# Editing a helical minibinder against a MoaD/ThiS family protein

How does a small helical protein grip a surface that is partly greasy and partly polar? This site, on a MoaD/ThiS family protein from Micrococcales, mixes exposed leucines and aromatic rings with charged side chains and loop backbone. Covering the nonpolar groups releases water, but any polar group buried along the way needs a new partner.

Target sequence: MTSRPSGTALTSVNVTVRYWASARAVAGCDSERLDVHAGVNVGVQVGGAQIGSENVGSVNVGDVLAAAAAAHTGLSVVLDVSTILLDGRAVTASEPLTEGAILEVLPPFAGG

Starting binder, 64 residues: PGEEIRRTKKLFGTKAAQAKARPEHRRDAIEMLKHFKGFYKKKFGSPELERFFERLIRELEALL

Predicted starting complex, target first:
């Protein structure tokens, strides 16, 4: 029996990223869908891929943020200071994602 | 809903700090607050949280 759920073993996870305030200005859009590759760690994990009970080789928030930063010049600086919400709750970069997740990028609004 | 309120206050700072922010950032903040008001209304249905977002939206709109 494979250690992966066969119905959710995607090579990429489609995630919607919503940008607010300065993040929106830098990204050039208010939201976008990203296909973030889930397969980078999956092939290595067959023998020891227990990140949680069933979350093998899944895309995490950090992977999505890295993909967004690669797609938009200057966005990484904004992401570094932003609060990231996953479906309305604050998360760290290590939080695993599922297909169709929505991330919100909330930079500080007062500028400091 | 206390965590959401505290987080939102941290992100938006004081009224004085908001008055110093660029106007486009205040407009974006208002839009974001309206989004989260609707989102958290559906998720929690908390009158306290809803009133907090409504109050903050009004305060920021007054700064435009």
């Amino acid at each position: 029996m494979t250690s992966r759920p066969s119905g959710t073993a995607l090579t990429s996870v489609n995630v919607t990223v919503r940008y607010w305030a300065s993040a929106r200005a830098v990204a050039g859009c208010d939201s976008e869908r990203l296909d973030v590759h889930a397969g980078v760690n999956v092939g290595v994990q067959v023998g020891g891929a227990q990140i949680g009970s069933e979350n093998v080789g899944s895309v995490n928030v950090g992977d999505v943020l890295a993909a967004a930063a690669a797609a938009h010049t200057g966005l990484s600086v904004v992401l570094d200071v932003s609060t990231i919400l996953l479906d309305g709750r604050a998360v760290t970069a290590s939080e695993p994602l599922t297909e169709g997740a929505i991330l919100e990028v909330l930079p500080p609004f007062a500028g400091g | 809903p206390g965590e959401e309120i505290r987080r939102t206050k941290k992100l938006f700072g004081t009224k004085a700090a908001q008055a110093k922010a660029r106007p486009e950032h205040r407009r974006d903040a208002i839009e974001m607050l309206k989004h989260f008001k609707g989102f958290y209304k559906k998720k929690f249905g908390s009158p306290e949280l809803e009133r907090f977002f409504e109050r903050l939206i009004r305060e920021l709109e007054a700064l435009l």

In the starting model, binder helix 2 lies across target strand residues Trp20, Leu85, Glu104 and Leu106, while helix 1 reaches the same leucines and Phe109 in the target's C-terminal loop. All structures and binding effects here are computed estimates, untested by experiment. Each variant makes one binder edit to the best design so far and is compared with it.

## His35 to Tyr

His35, on helix 2, rests against target Trp20 and hydrogen bonds to Glu104. With Tyr, predicted binding is about the same, and the edit is not kept. Tyr preserves both interactions and reaches target Arg18, but binder Lys43 loses its hydrogen bond to the target's Asp87 backbone, perhaps offsetting the gain.

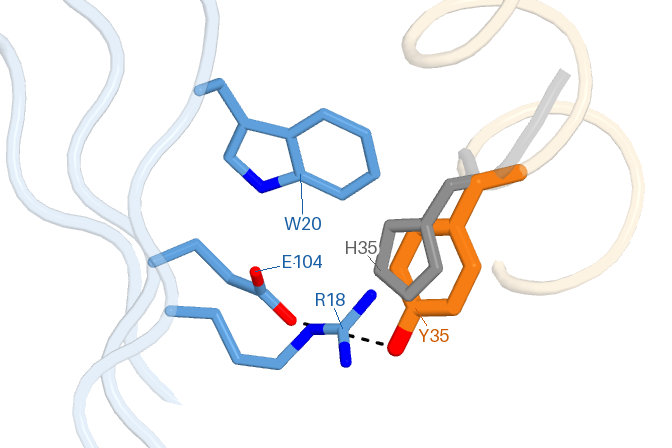
His35 to Tyr beside target Arg18, Trp20 and Glu104, with the old side chain gray, the new one orange and target residues blue. Only one of the repeated predictions is pictured each time, with dashes for its possible hydrogen bonds; the text goes by what most predictions agree on, which may be fewer bonds.

## Lys10 to Arg

Lys10, on helix 1, has no lasting contact with the target. Arg leaves the modelled interaction essentially unchanged, so Lys stays. Arg also finds no partner and carries the same charge, although some contacts elsewhere drop away.

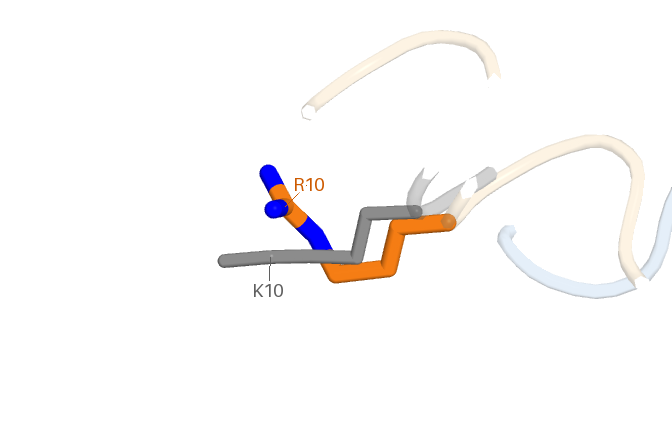
Lys10 to Arg, with no target residue close enough to draw.

## Arg7 to Met

Arg7, on helix 1, touches target Leu85 and Ala90 and hydrogen bonds to the Gly88 backbone. Met is predicted to bind about equally well and is not adopted. It retains only the Leu85 contact, while binder Gln18 picks up target Ala110. The arginine's hydrogen bond seems dispensable.

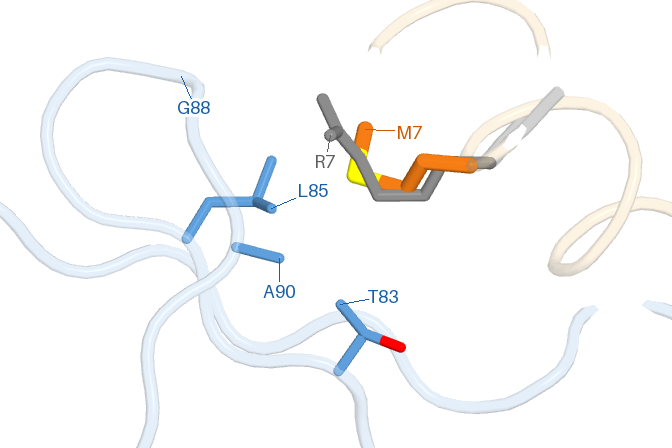
Arg7 to Met near target Thr83, Leu85, Gly88 and Ala90.

## Phe36 to Ile

Phe36, on helix 2, sits against target Leu85, Glu104 and Leu106. Ile is predicted to weaken binding and is dropped. The model cannot place this variant reliably; a shorter, branched side chain probably fails to cover the leucines as the flat ring does.

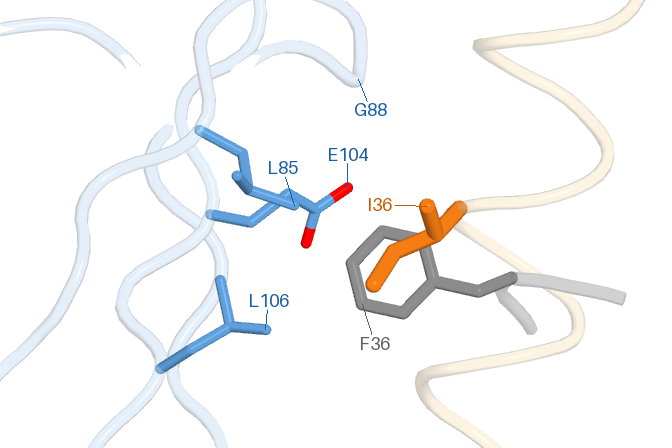
Phe36 to Ile among target Leu85, Gly88, Glu104 and Leu106.

## Ala17 to Met

Ala17, on helix 1, just grazes target Ala110. Met makes no appreciable difference to predicted binding, so Ala remains. The longer chain reaches target Ala110 and Gly111, but these small residues near the terminus probably offer little surface to bury.

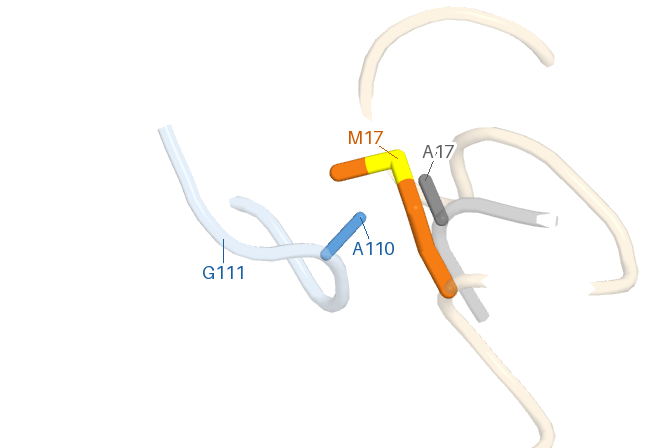
Ala17 to Met beside target Ala110 and Gly111.

## Phe36 to Tyr

This edit adds a hydroxyl to the ring lying against target Leu85, Glu104 and Leu106. The variant is predicted to bind worse and is set aside. No dependable binding arrangement emerges. The hydroxyl may crowd the site or be buried without a partner; together with Ile, this suggests a close fit to Phe.

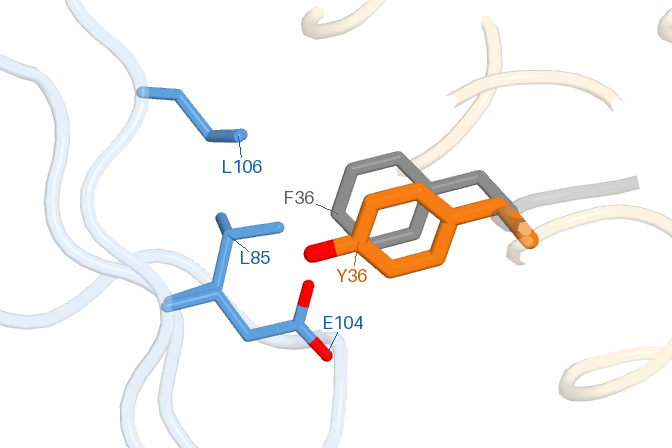
Phe36 to Tyr among target Leu85, Glu104 and Leu106.

## Met32 to Leu

Met32, on helix 2, nestles among target Trp20, Leu106 and Phe109. With Leu, the modelled interaction gets weaker, so Met stays. The variant's placement is uncertain. Both residues are hydrophobic, which points to shape: flexible, unbranched Met may thread between the rings where Leu cannot.

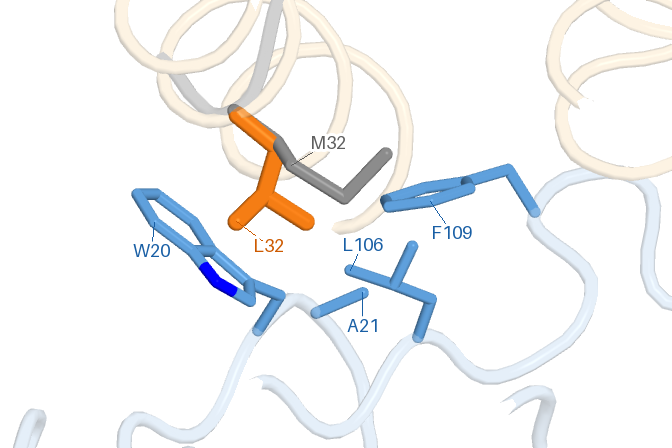
Met32 to Leu, superimposed on the earlier pose, with target Trp20, Ala21, Leu106 and Phe109.

## Thr8 to Val

Thr8, on helix 1, makes no steady target contact. Val is predicted to bind far better, and this variant becomes the best design so far.

Val8 has no steady contact either, but its helix meets the target differently. Binder Leu11 shifts from target Leu106 to Leu85, and binder Phe12 from target Phe109 to Leu106. Binder Lys15 gains a hydrogen bond to the Leu106 backbone, while Arg7 loses its bond to target Gly88. Replacing a hydroxyl with a methyl may act indirectly, by changing how helix 1 settles.

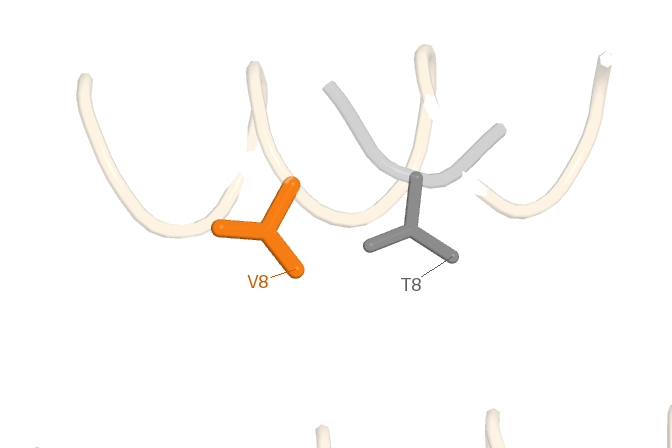
Thr8 to Val, with the old binder superimposed on the new pose and no target residue close enough to draw.

## Gln18 to Ile

In the Val8 design, Gln18 on helix 1 touches target Phe109 and Ala110 and hydrogen bonds to the Phe109 backbone. Predicted binding holds level with Ile, which is not kept. Ile touches the same residues without the hydrogen bond, suggesting that bond adds little.

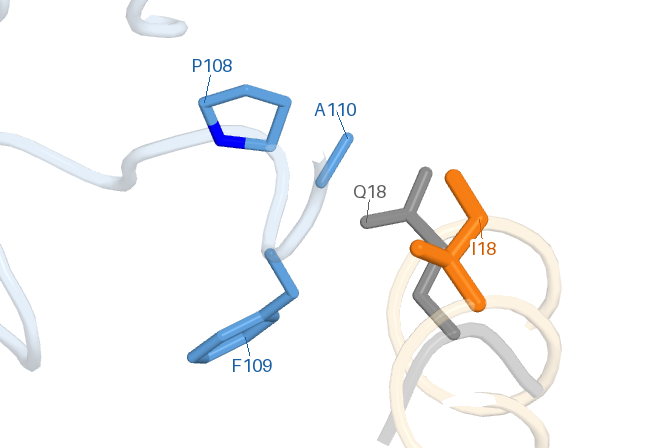
Gln18 to Ile beside target Pro108, Phe109 and Ala110.

## Tyr40 to Leu

Tyr40, on helix 2, leans on target Gly88 and hydrogen bonds to its backbone. Leu is predicted to weaken binding greatly and is discarded. It only brushes Gly88. Glycine leaves the backbone exposed, which likely suits a flat ring with a polar tip, and Leu offers neither feature.

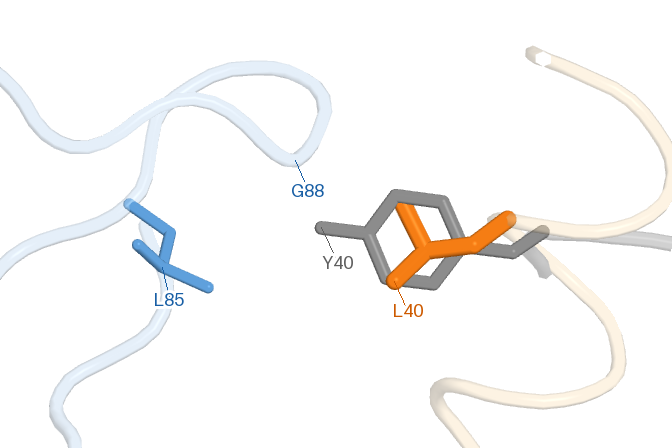
Tyr40 to Leu near target Leu85 and Gly88.

## Met32 to Pro

Here Pro replaces the Met that sits among target Trp20, Leu106 and Phe109. The modelled interaction gets much weaker, and Met is retained. The variant has no reliable placement. Pro lacks Met's reach and, having no backbone NH, probably disrupts helix 2 as well.

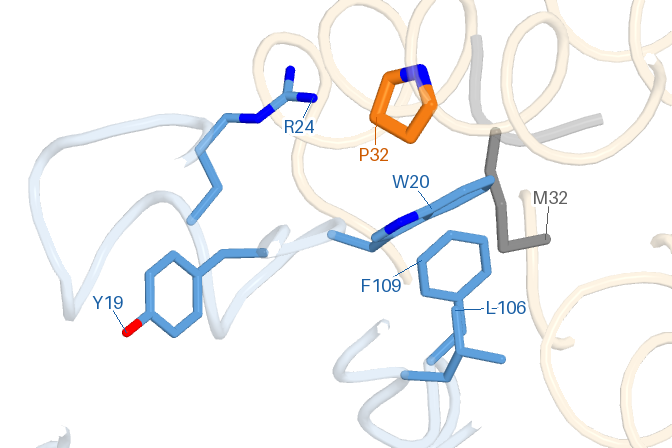
Met32 to Pro with target Tyr19, Trp20, Arg24, Leu106 and Phe109.

## Lys15 to Pro

Lys15, on helix 1, lies along target Phe109 and hydrogen bonds to the backbone of Leu106 and Pro107. The Pro variant is predicted to bind far worse and goes no further. The model finds no convincing way to seat it. Pro cannot reproduce those contacts and likely distorts the helix.

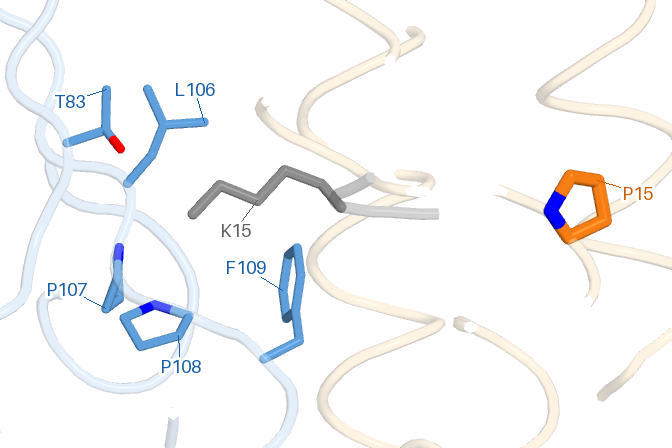
Lys15 to Pro, superimposed on the earlier pose, with target Thr83, Leu106, Pro107, Pro108 and Phe109.

## His35 to Tyr, with Val8

His35 now touches target Arg18 as well as Trp20, and still hydrogen bonds to Glu104. Tyr is predicted to strengthen binding, and joins Val8 in the best design so far. Its partners are the same as histidine's, so contacts alone do not explain the gain, though the larger ring may fit them more snugly. An edit that was neutral earlier can evidently matter in another background.

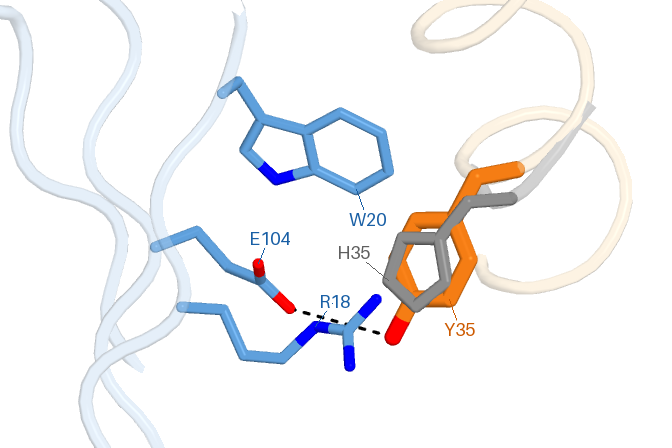
His35 to Tyr in the Val8 design, beside target Arg18, Trp20 and Glu104.

## Val8 to Ala

Val8 at most skims target Gly88. Ala is predicted to bind about as well, and Val stays. Ala makes no steady contact, while binder Asp28 gains target Phe109 and binder Tyr35 packs closer to target Glu104. The earlier gain may therefore owe more to removing polar Thr than to Val's particular shape.

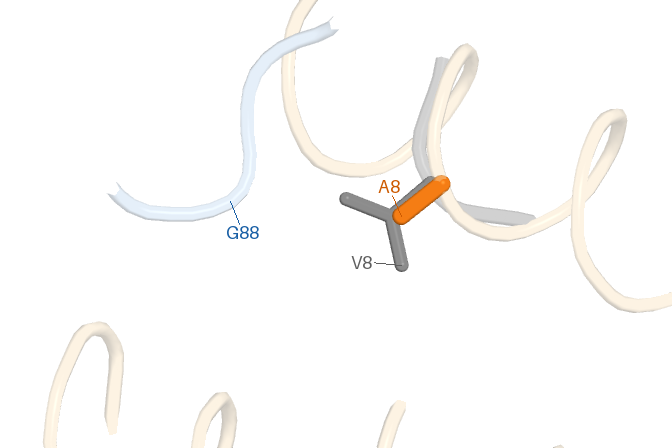
Val8 to Ala near target Gly88.

## Ala19 to Tyr

Ala19, on helix 1, makes only glancing contact with target Phe109. With Tyr, the modelled interaction gets much weaker, so Ala remains. The ring gains no real hold on Phe109, and binder Lys15 loses its contact there, although binder Tyr35 adds packing against target Glu104. The bulk may disturb neighboring side chains, but the contacts hardly explain so large a drop.

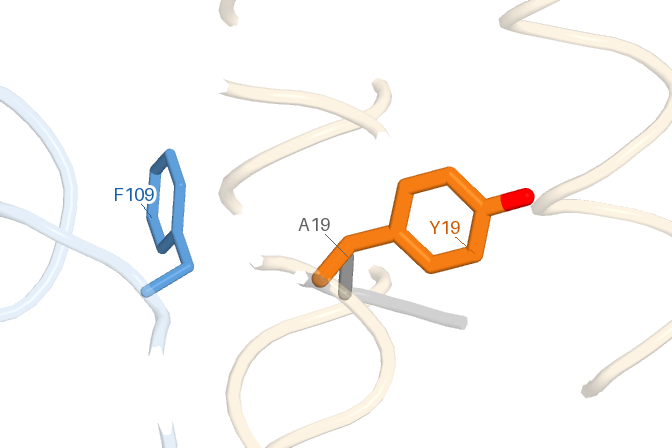
Ala19 to Tyr near target Phe109.

## Gln18 to Ser

Gln18 touches target Phe109 and hydrogen bonds to its backbone. Ser leaves predicted binding about where it was and is not carried forward. It keeps the contact without the bond, while binder Lys15 settles against target Leu106 and binder Ala19 against Phe109. As with Ile, the position looks tolerant.

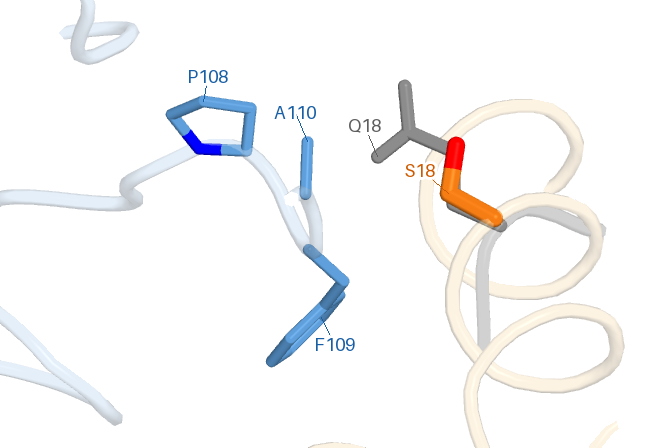
Gln18 to Ser beside target Pro108, Phe109 and Ala110.

## Tyr35 to Met

Tyr35 rests against target Arg18 and Trp20 and hydrogen bonds to Glu104. Met is predicted to bind far worse, so Tyr stays. The variant's position on the target is uncertain. His and Tyr both supply a ring and a hydrogen bond donor, and losing these together is the likely cost.

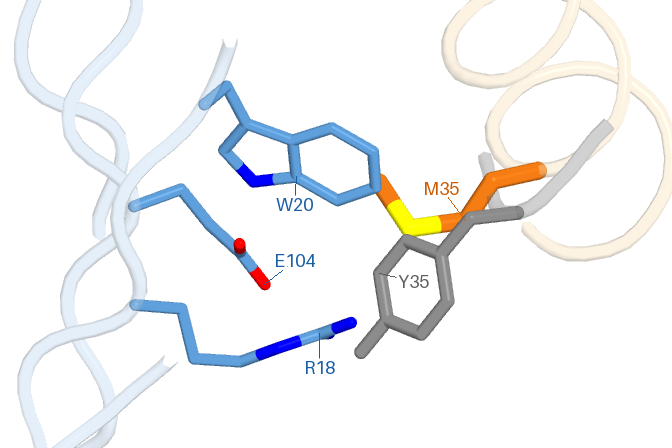
Tyr35 to Met beside target Arg18, Trp20 and Glu104.

## Lys15 to Phe

Lys15 contacts target Phe109 and bonds to the Leu106 and Pro107 backbone. The modelled interaction is about as strong with Phe, which is not adopted. The ring lies against target Leu106, Pro108 and Phe109; binder Asp28 gains Phe109 and binder Leu11 loses target Leu85. Nonpolar contact apparently can replace the hydrogen bonds, so proline's penalty probably goes beyond losing them.

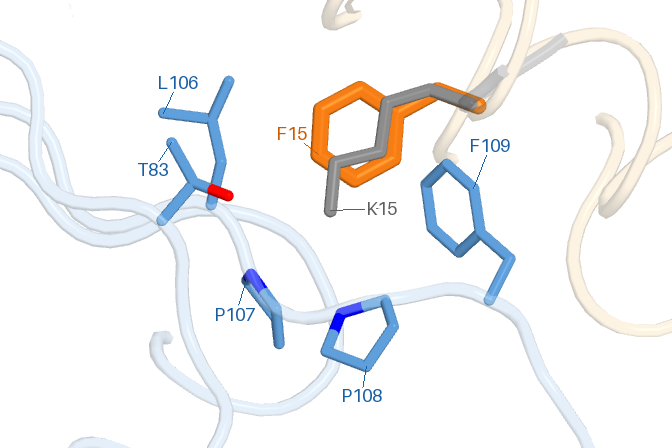
Lys15 to Phe with target Thr83, Leu106, Pro107, Pro108 and Phe109.

## Arg22 to Glu

Arg22, in the loop after helix 1, lightly brushes target Phe109, Ala110 and Gly111. Reversing its charge has little effect on predicted binding, and Arg stays. Glu remains just as peripheral, near the same uncharged side chains.

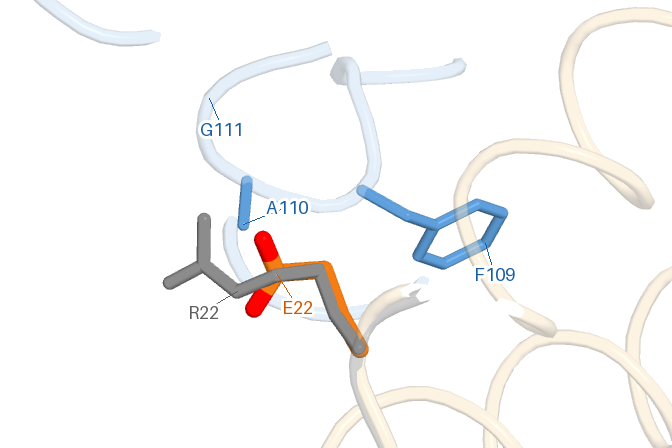
Arg22 to Glu near target Phe109, Ala110 and Gly111.

## What this target wants from a binder

The best design overall carries Thr8 to Val and His35 to Tyr. It is predicted to bind far better than the start, with a confidently modelled interface.

Final binder: PGEEIRRVKKLFGTKAAQAKARPEHRRDAIEMLKYFKGFYKKKFGSPELERFFERLIRELEALL

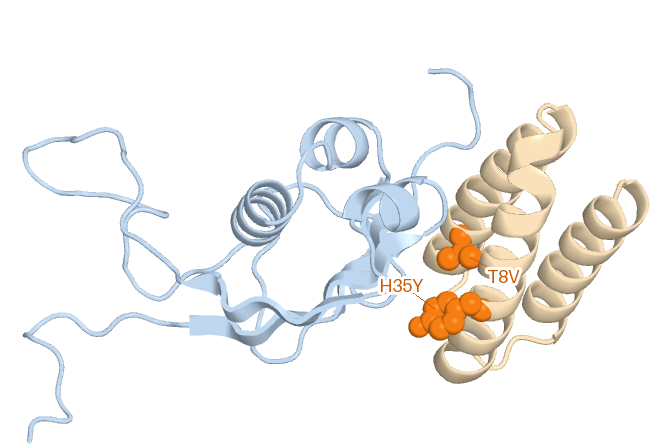
The final complex, with the target pale blue, the binder pale orange and side chains that differ from the start as orange spheres.

The predictions favor a closely fitted helix 2. Flexible Met32 lies among target Trp20, Leu106 and Phe109, and the plain ring of Phe36 covers target Leu85 and Leu106. On either side, they favor rings that also hydrogen bond: binder Tyr35 at target Arg18, Trp20 and Glu104, and binder Tyr40 at the target's Gly88 backbone. Binder Glu31 and Lys43 form modelled salt bridges with target Arg24 and Asp87, though neither was edited.

On helix 1, the predictions favor a small nonpolar residue at 8, with Leu11 and Phe12 facing the target's leucines and either Lys or Phe at 15. Binder positions 7, 10, 17, 18 and 22 tolerate the edits tried. They argue against proline at 15 or 32, Tyr at 19, Leu at 32, Ile or Tyr at 36, and trading the polar rings at 35 and 40 for nonpolar chains.